Let's begin with an arginine. It sits at the end of a loop, second in an unbroken run of four basic residues, on our target, a DUF4873 domain-containing protein from Pseudonocardiaceae. Its long side chain offers a partner both a charge to pair with and a stretch of carbon to lean on.

Here is the target: MSADDEDGYTGPAQVVVEGTEIAVEVELRGHFQPIDGYYRWYGRIAPNAELDRLCGGRRKKGEIRTPDGSATGELSDPDPWGRYRILGTSTPPFTVPTTLAAVPE

And here is our starting binder, an antibody Fv: VH: EVQLVESGGGLVQPGGSLKLSCAASGFTFSSFYMNWVRQAPGKGLEWVARIFDMIKFYDTYYADSVKDRFTISRDDSKNTAYLQMNNLKTEDTAVYYCAREDEGEGYRFDYWGQGTLVTVSS VL: QTVVTQEPSLTVSPGGTVTLTCGSSTGAITDDDYVNWVQQKPGQAPRGLIGGTSNRFSGTPARFSGSLLGGKAALTLSGVQPEDEAEYYCLLLLIGEQVFGGGTKLTVL

Computed backbone of the complex, before any changes:
Amino acid sequence: MSADDEDGYTGPAQVVVEGTEIAVEVELRGHFQPIDGYYRWYGRIAPNAELDRLCGGRRKKGEIRTPDGSATGELSDPDPWGRYRILGTSTPPFTVPTTLAAVPE
Amino acid sequence: EVQLVESGGGLVQPGGSLKLSCAASGFTFSSFYMNWVRQAPGKGLEWVARIFDMIKFYDTYYADSVKDRFTISRDDSKNTAYLQMNNLKTEDTAVYYCAREDEGEGYRFDYWGQGTLVTVSS
Amino acid sequence: QTVVTQEPSLTVSPGGTVTLTCGSSTGAITDDDYVNWVQQKPGQAPRGLIGGTSNRFSGTPARFSGSLLGGKAALTLSGVQPEDEAEYYCLLLLIGEQVFGGGTKLTVL
């Protein structure tokens, strides 16, 4: 799958939870969902002990800030390696191509 | 008009099995998470299980009280969620509700079914 | 293991104002948490009122408002009507699971 098949961002970012900004590494993707008409974005945050402490076993609202933008999403569902899932809708925290030619049929 | 209709409740002996269904209509079922919540006679609500949508790989989660005995599933082509209940105990006696969960604006448990009664007794 | 605590019962006169609270054993509830409020009238199925701590669902009367108060989620009813007599549950969203409070029985006298 080429990069043109799915929007995204991989690299350094900041997560804000409970008013605390934490430096993290993220792997984010997104796509336009034709059925409901919303852009959906999601991904994983590399293991981070401070993030885990701030979430405290709860599903948390968090702001993700990348060099290309920022957005609020849900932080939940850490995997066995401690990578938190983040997901959201509408405006993503990264640049989205505006042409349909960038999405193969 | 969103509708959720539970069925499959009834009387069952301890150690028995029962499968509940939650038939959905009036909305795009595949875009919502689905939950089972139960209420024992005269008691409050207790969350039982959740199944996510396809984007979250249909991940499932269970309350500790039912883990390894209950299985939540869904069939998006039939707009139906299920709860397979095995090794039933008398403390599982309750009205079982299904509720949809929308991730928008703070994860909304907006619509609930009317419930189906499960009675576990000798 | 998280315990969510609500007042067992409250009484309010018609037209009055009452606030129900919802606290967690694992610490303060903040605006970064996800809380739902659910209403159940006698003999009826539950219905959702509020999600995201303060966002009313479609069909929720404007007299219901959700907020944070002193590290707890709060549901305030202003101008209470007789039909508001019900049990009210808060629901705190955890990682993987959800926890209901014990419910508050609201009596309108």
């Amino acid at each position: 799958m080429s990069a043109d098949d799915e929007d995204g961002y991989t690299g350094p970012a900041q997560v804000v939870v409970e008013g605390t900004e934490i430096a993290v590494e993220v792997e984010l993707r997104g796509h336009f969902q034709p059925i409901d008409g919303y852009y959906r974005w999601y991904g994983r945050i590399a293991p981070n002990a401070e993030l885990d402490r701030l979430c405290g076993g709860r599903r948390k609202k968090g702001e993700i800030r990348t060099p290309d933008g920022s957005a609020t999403g849900e932080l939940s569902d850490p995997d066995p390696w401690g990578r938190y899932r983040i997901l959201g809708t509408s405006t993503p925290p990264f640049t989205v191509p505006t042409t349909l030619a960038a999405v193969p049929e | 008009e969103v509708q959720l209709v539970e069925s499959g409740g009834g009387l069952v002996q301890p150690g028995g099995s029962l499968k509940l269904s939650c038939a959905a209509s009036g909305f795009t079922f595949s875009s919502f998470y689905m939950n089972w919540v139960r209420q024992a006679p005269g008691k409050g609500l207790e969350w039982v299980a959740r199944i996510f949508d396809m984007i979250k790989f249909y991940d499932t989660y269970y309350a500790d009280s039912v883990k390894d005995r209950f299985t939540i599933s869904r069939d998006d082509s039939k707009n139906t969620a299920y709860l397979q209940m095995n090794n039933l105990k008398t403390e599982d006696t309750a009205v079982y509700y299904c509720a949809r969960e929308d991730e928008g604006e703070g994860y909304r448990f907006d619509y609930w079914g009317q419930g189906t009664l499960v009675t576990v007794s000798s | 293991q998280t315990v969510v605590t609500q007042e067992p019962s409250l009484t309010v006169s018609p037209g009055g104002t009452v606030t129900l609270t919802c606290g967690s054993s694992t610490g303060a509830i903040t605006d970064d948490d996800y809380v739902n409020w659910v209403q159940q009238k006698p003999g009826q199925a539950p219905r959702g009122l509020i999600g995201g701590t303060s966002n009313r669902f479609s069909g929720t009367p404007a007299r219901f408002s959700g907020s944070l108060l002193g590290g707890k989620a709060a549901l305030t009813l202003s101008g209470v009507q007789p039909e508001d007599e019900a049990e009210y549950y808060c629901l705190l969203l955890l990682i993987g699971e959800q926890v209901f409070g014990g419910g508050t029985k609201l009596t309108v006298l």

We number sequentially along each chain, with no antibody scheme, so that arginine is the target's Arg59. Every complex we discuss is a computed model, and every binding outcome is a prediction, with nothing measured. Each trial edits the best design so far, which we call the parent.

## Trial 1: heavy-chain D59T, light-chain G96L

We start with heavy-chain D59T in CDR-H2 and light-chain G96L in CDR-L3. The starting design has no reliable placement on the target, so we cannot say what either residue touches. Judged against the parent, the variant's predicted hold is looser. Its placement is also uncertain, and we cannot separate the two edits.

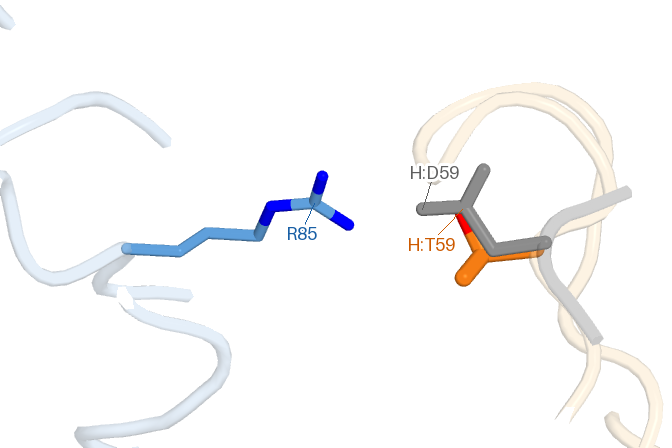
Heavy-chain D59T appears near the target's Arg85, with the old side chain gray, the new one orange and target residues blue. In every panel, a dashed line is a polar contact in that particular model; the text goes by what most predictions agree on, which may be fewer bonds.

## Trial 2: light-chain Y34R

Light-chain Y34R trades an aromatic ring in CDR-L1, its contacts unknown, for a positive charge. The prediction: a worse binder. With neither complex dependable, we have no contacts to explain why.

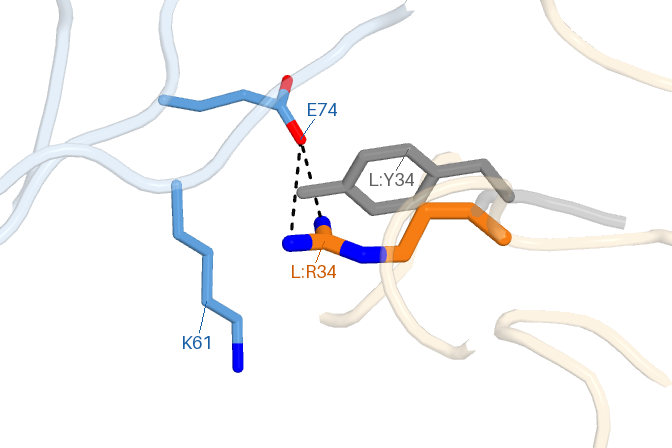
Light-chain Y34R is shown with the target's Lys61 and Glu74, the old binder laid onto the new pose.

## Trial 3: light-chain D33Q

Next door, light-chain D33Q replaces an acid with a longer, neutral amide. We expect this variant to bind more loosely than the parent. The charge may matter, but the model is too uncertain to name its partner.

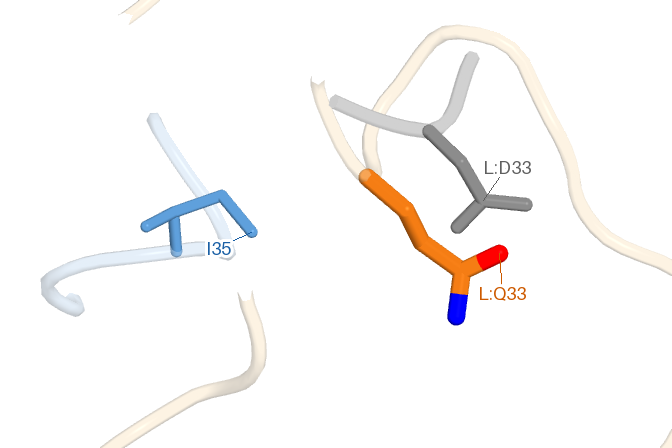
Light-chain D33Q is shown with the target's Ile35, the old binder superimposed on the new pose.

## Trial 4: heavy-chain Y58G, light-chain D33N

Now heavy-chain Y58G removes a ring from CDR-H2, while light-chain D33N neutralizes that same aspartate and keeps its size. Against the parent, the computed hold is looser. We still lack a trustworthy complex, and either edit could be responsible.

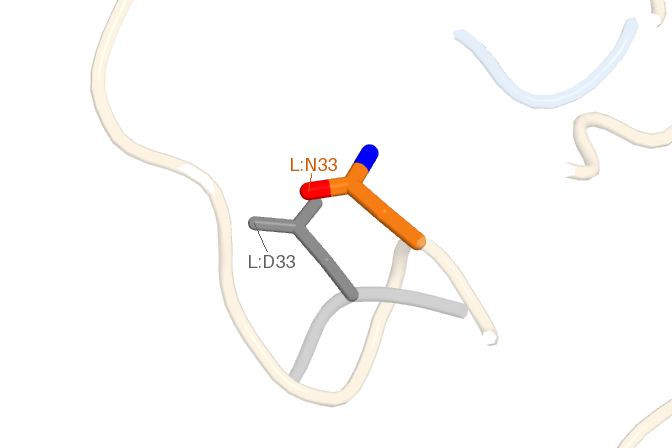
Light-chain D33N is shown with the old binder laid onto the new pose and no target residue close enough to draw.

## Trial 5: light-chain T30D

Light-chain T30D adds an acid to CDR-L1, replacing a threonine whose neighbours we cannot assign. The modelled result: a worse binder. Its position on the target remains unresolved, and so does the reason.

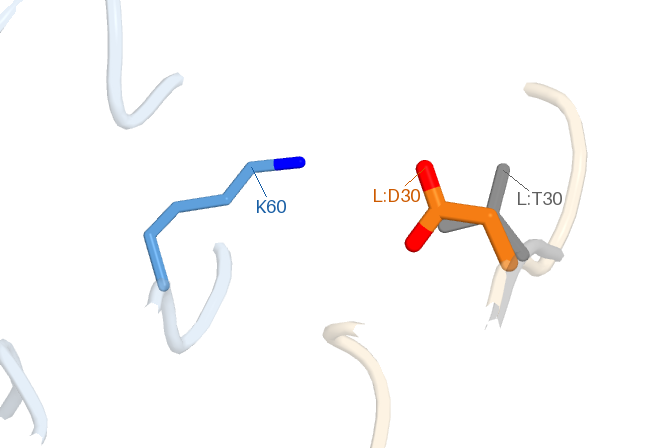
Light-chain T30D appears with the target's Lys60, the old binder overlaid on the new pose.

## Trial 6: heavy-chain E103Q

Still on the starting design, heavy-chain E103Q turns a CDR-H3 acid into its amide. This variant is predicted to bind far more tightly than the parent, and we carry it forward. We now have a credible complex, in which heavy-chain Gln103 hydrogen-bonds to the target's Arg40.

You might expect glutamate to suit an arginine better, so that bond hardly explains the gain. Perhaps removing a charge from an already acidic loop helps it settle.

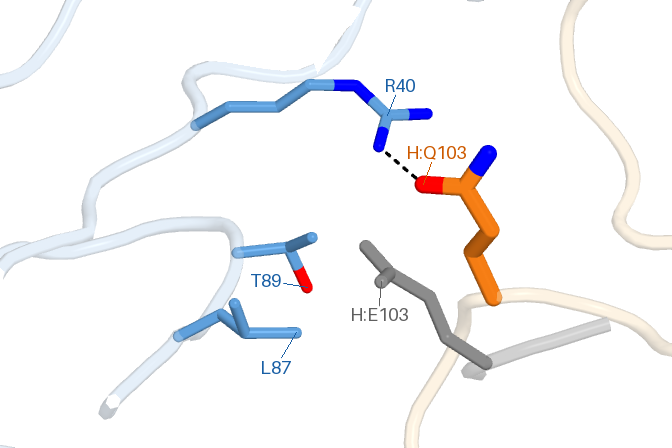
Heavy-chain E103Q is shown with the target's Arg40, Leu87 and Thr89.

## Trial 7: heavy-chain S31N, light-chain I95L

Here we combine heavy-chain S31N with light-chain I95L. The serine just grazes the target's Ile35 and Asp36. The isoleucine, in CDR-L3, nestles against the target's Gly57, Arg58, Pro78 and Tyr84, with a hydrogen bond between its backbone and that glycine's.

Compared with the parent, the predicted hold is far looser, and the complex becomes uncertain again. Leucine's different branching may fit that niche poorly, though we cannot rule out the asparagine.

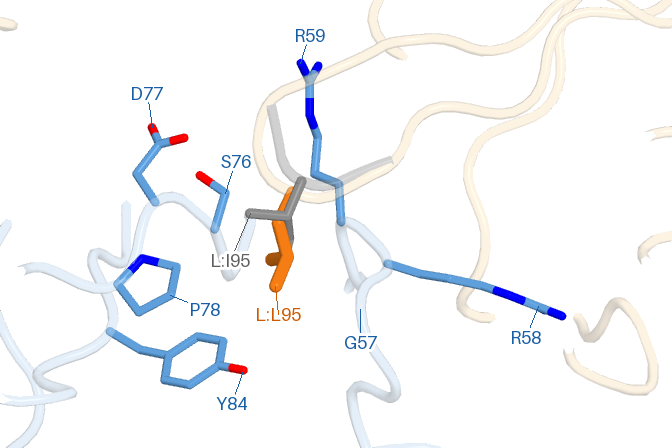
Light-chain I95L is shown among target residues including Gly57, Arg58, Pro78 and Tyr84.

## Trial 8: light-chain D32Q and D33M

Light-chain D32Q and D33M neutralize adjacent acids. Light-chain Asp32 lies against the target's Glu18, despite their like charges, and hydrogen-bonds to the target backbone there and at Lys61. Light-chain Asp33, also near that glutamate, forms salt bridges with the target's Arg58 and Lys60.

The prediction: a far worse binder. No dependable placement survives. Losing those bridges is a plausible cause, consistent with the earlier edits to light-chain Asp33, but both changes may contribute.

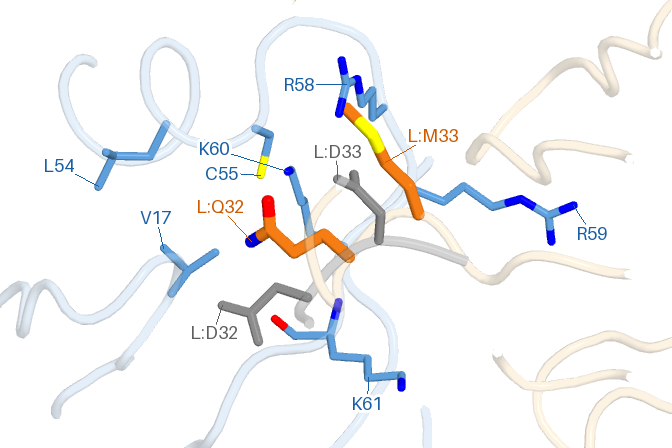
Light-chain D32Q and D33M appear with the target's Arg58, Arg59, Lys60 and Lys61, the variant laid onto the earlier design's pose.

## Trial 9: light-chain Y34F

Light-chain Y34F removes the hydroxyl from a ring resting on the target's Arg59, Lys60, Lys61 and Glu74. We expect binding about on par with the parent, which we keep. Phenylalanine touches the same residues, so the ring probably does the work. That also fits the loss we saw with arginine here.

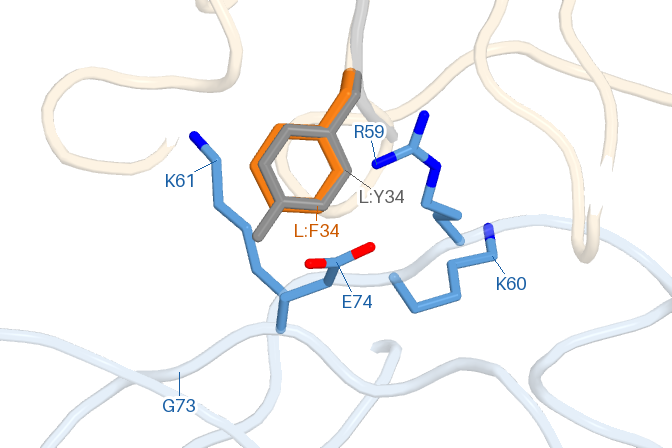
Light-chain Y34F is shown with the target's Arg59, Lys60, Lys61, Gly73 and Glu74.

## Trial 10: heavy-chain Y33W

Heavy-chain Y33W enlarges a CDR-H1 ring that only brushes the target's Leu87. Judged against the parent, the modelled hold is neither firmer nor looser, so tyrosine stays. Tryptophan does sit more fully against that leucine, but the extra contact apparently buys little.

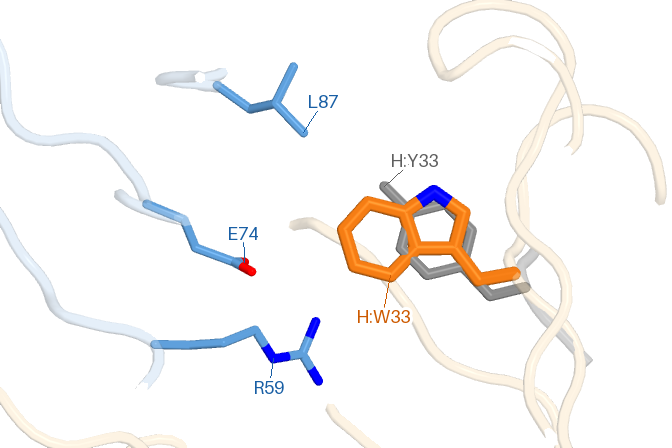
Heavy-chain Y33W is shown with the target's Arg59, Glu74 and Leu87.

## Trial 11: heavy-chain F52E

In CDR-H2, heavy-chain F52E puts an acid where a phenyl ring leans on the target's Asp77. The computed result: a better binder, and our new parent.

The glutamate forms a salt bridge with the target's Arg85, which presumably outweighs having the target's Asp77 nearby. Heavy-chain Arg50 also gains a bridge to that aspartate, and heavy-chain Ser31 a hydrogen bond to the target's Asp36. This patch of mixed charges seems to prefer charged partners.

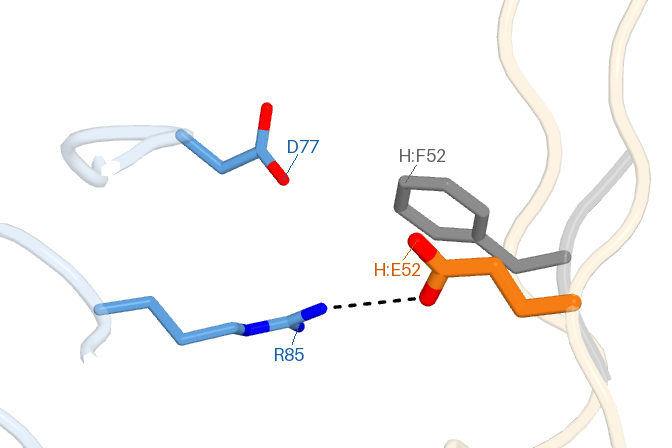
Heavy-chain F52E is shown with the target's Asp77 and Arg85.

## Trial 12: heavy-chain S30I and S31R

Heavy-chain S30I and S31R replace two serines. The first has no lasting target contact, and the second hydrogen-bonds to the target's Asp36. Predicted binding is roughly level with the parent, and we take neither edit.

The isoleucine reaches the target's Ile35, while the arginine bridges to the target's Asp36 but approaches its Arg40. Among other shifts, heavy-chain Tyr107 lets go of the target's Glu74. Gains and losses may simply cancel.

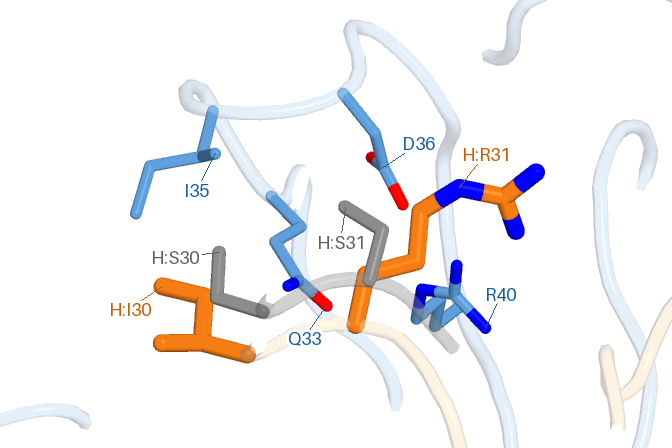
Heavy-chain S30I and S31R appear with the target's Gln33, Ile35, Asp36 and Arg40.

## Trial 13: light-chain D33K

Light-chain D33K reverses the charge that pairs with the target's Arg58 and Lys60. Beside the parent, this variant's predicted hold is far looser, and we can no longer place it reliably. Lysine probably turns attraction into repulsion. Since neutral glutamine also fared worse on the starting design, the acid itself appears to count.

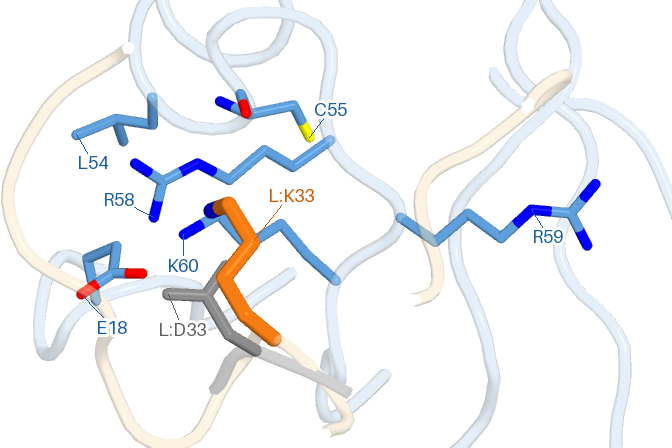
Light-chain D33K appears with target residues including Glu18, Arg58 and Lys60, the variant overlaid on the earlier design's pose.

## Trial 14: light-chain I95R

Light-chain I95R changes only the isoleucine tucked against the target's Gly57, Arg58, Pro78 and Tyr84. The prediction: a far worse binder, with no convincing placement. A long, positive side chain probably suits neither that snug niche nor the target arginine lining it. Together with the leucine variant, this suggests a demanding fit.

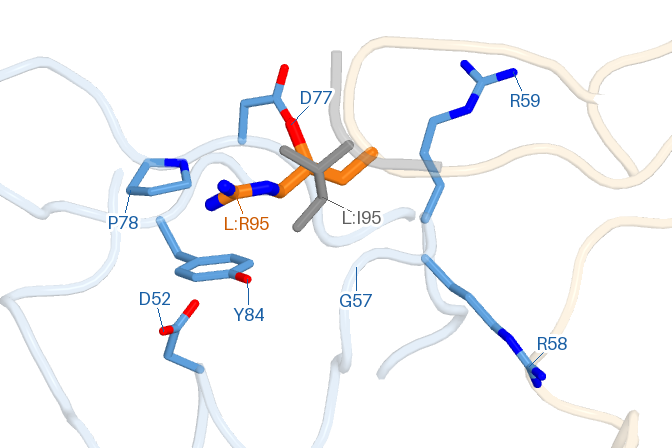
Light-chain I95R is shown among target residues including Gly57, Arg58, Pro78 and Tyr84.

## Trial 15: heavy-chain Q103P

Heavy-chain Q103P replaces the glutamine, which in this parent only skims the target's Arg40. We expect far looser binding than the parent's. Proline makes no lasting target contact, and heavy-chain Ser31, Arg50 and Lys56 lose their links to the target's Asp36, Asp77 and Leu87, respectively. Its rigid backbone may reshape CDR-H3 and shift the neighbouring loops.

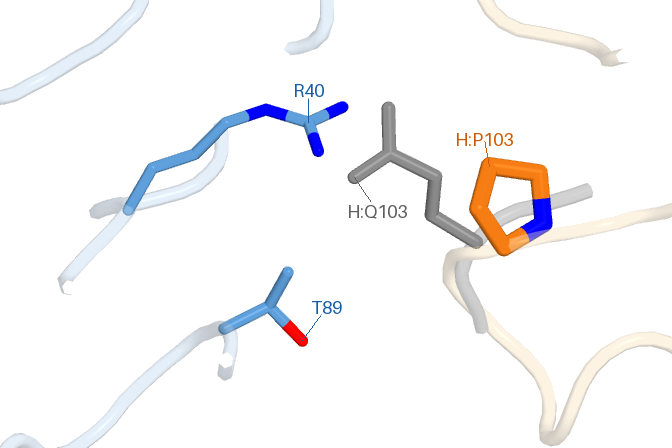
Heavy-chain Q103P is shown with the target's Arg40 and Thr89.

## Trial 16: light-chain E97H

Light-chain E97H alters a CDR-L3 acid that has no consistent contact with the target. Against the parent, the computed hold is about the same, and we keep glutamate. A few contacts shift elsewhere, but histidine stays clear of the target too, which probably explains the tolerance.

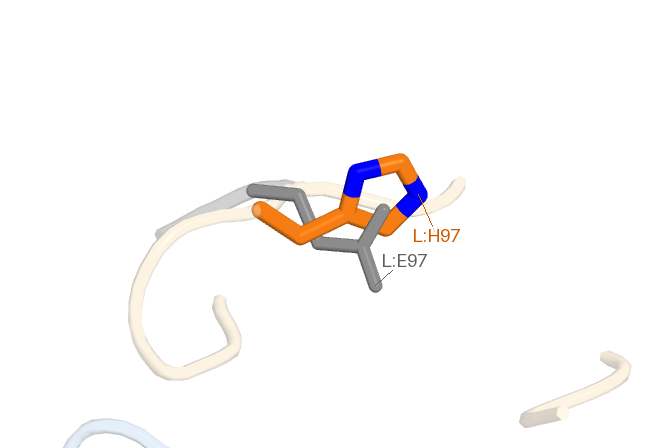
Light-chain E97H is shown with no target residue near enough to draw.

## Trial 17: light-chain G52K

In CDR-L2, light-chain G52K adds a long, basic side chain where glycine lightly meets the target's Lys61. The modelled result: a far worse binder. The new lysine finds no stable partner on the target, and heavy-chain Arg50 loses its bridge to the target's Asp77. Crowding or charge repulsion could be responsible, but the contacts do not settle it.

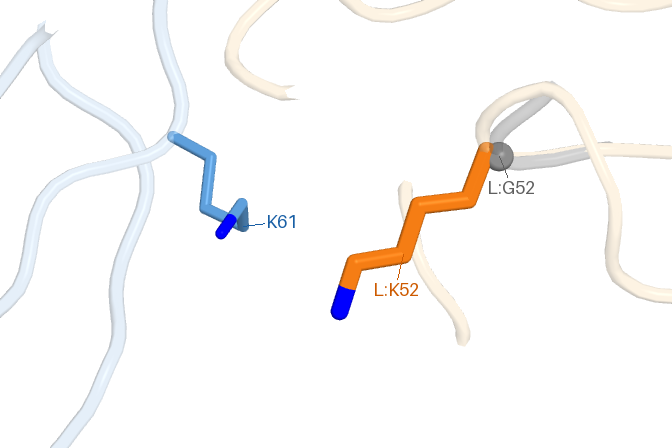
Light-chain G52K is shown with the target's Lys61.

## Trial 18: heavy-chain K56M and R108D

Heavy-chain K56M and R108D replace two basic residues. The lysine rests on the target's Leu87, while the arginine, in CDR-H3, has no persistent target contact. This variant is predicted to bind more tightly than the parent, and we keep both edits.

Methionine spreads across the target's Tyr42, Arg85 and Leu87, plausibly suiting that surface better than a positive charge. The aspartate makes no steady contact, though it might help by making the binder more negative opposite a basic site. We cannot credit either edit alone.

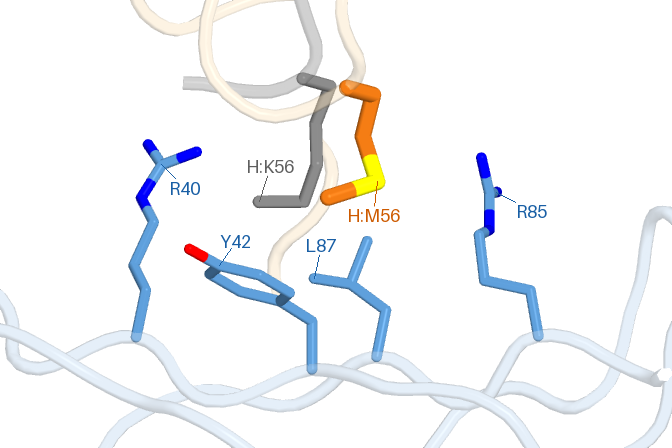
Heavy-chain K56M is shown with the target's Arg40, Tyr42, Arg85 and Leu87.

## What this target wants

Our best design carries heavy-chain F52E, K56M, E103Q and R108D. It has a confidently modelled interface and is predicted to bind far better than the start.

Here is its sequence: VH: EVQLVESGGGLVQPGGSLKLSCAASGFTFSSFYMNWVRQAPGKGLEWVARIEDMIMFYDTYYADSVKDRFTISRDDSKNTAYLQMNNLKTEDTAVYYCAREDQGEGYDFDYWGQGTLVTVSS VL: QTVVTQEPSLTVSPGGTVTLTCGSSTGAITDDDYVNWVQQKPGQAPRGLIGGTSNRFSGTPARFSGSLLGGKAALTLSGVQPEDEAEYYCLLLLIGEQVFGGGTKLTVL

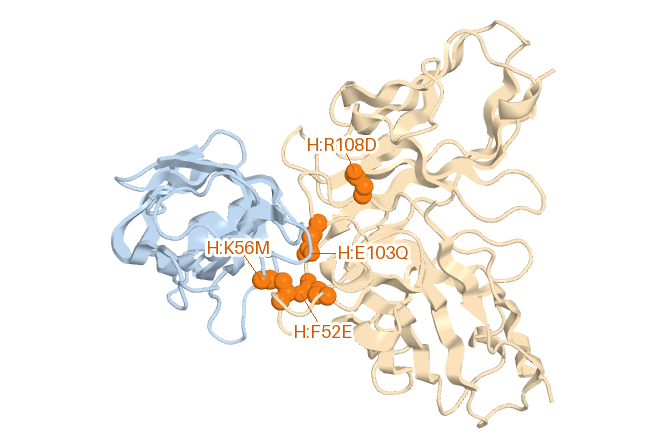
The whole final complex shows the target in pale blue and the binder in pale orange, with side chains that differ from the start as orange spheres.

So let's return to the target's Arg59. In the model it pairs with heavy-chain Glu101, hydrogen-bonds to light-chain Gln98 and the backbone of light-chain Leu93, and lies against light-chain Tyr34. Around this basic stretch, the predictions favor aspartate at light-chain 33, an aromatic ring at light-chain 34, isoleucine at light-chain 95 and glycine at light-chain 52.

Across the rest of the site, they favor an acid at heavy-chain 52 for the target's Arg85, with heavy-chain Arg50 answering the target's Asp77. They prefer glutamine to glutamate or proline at heavy-chain 103, and they favor methionine at heavy-chain 56 with aspartate at heavy-chain 108, tested only as a pair.

Extra bulk in CDR-H1 earns no predicted gain, and adding acid does not help everywhere, as light-chain T30D reminds us. Above all, the predictions favor keeping new positive charges away from the light-chain positions that face the target's arginines and lysines.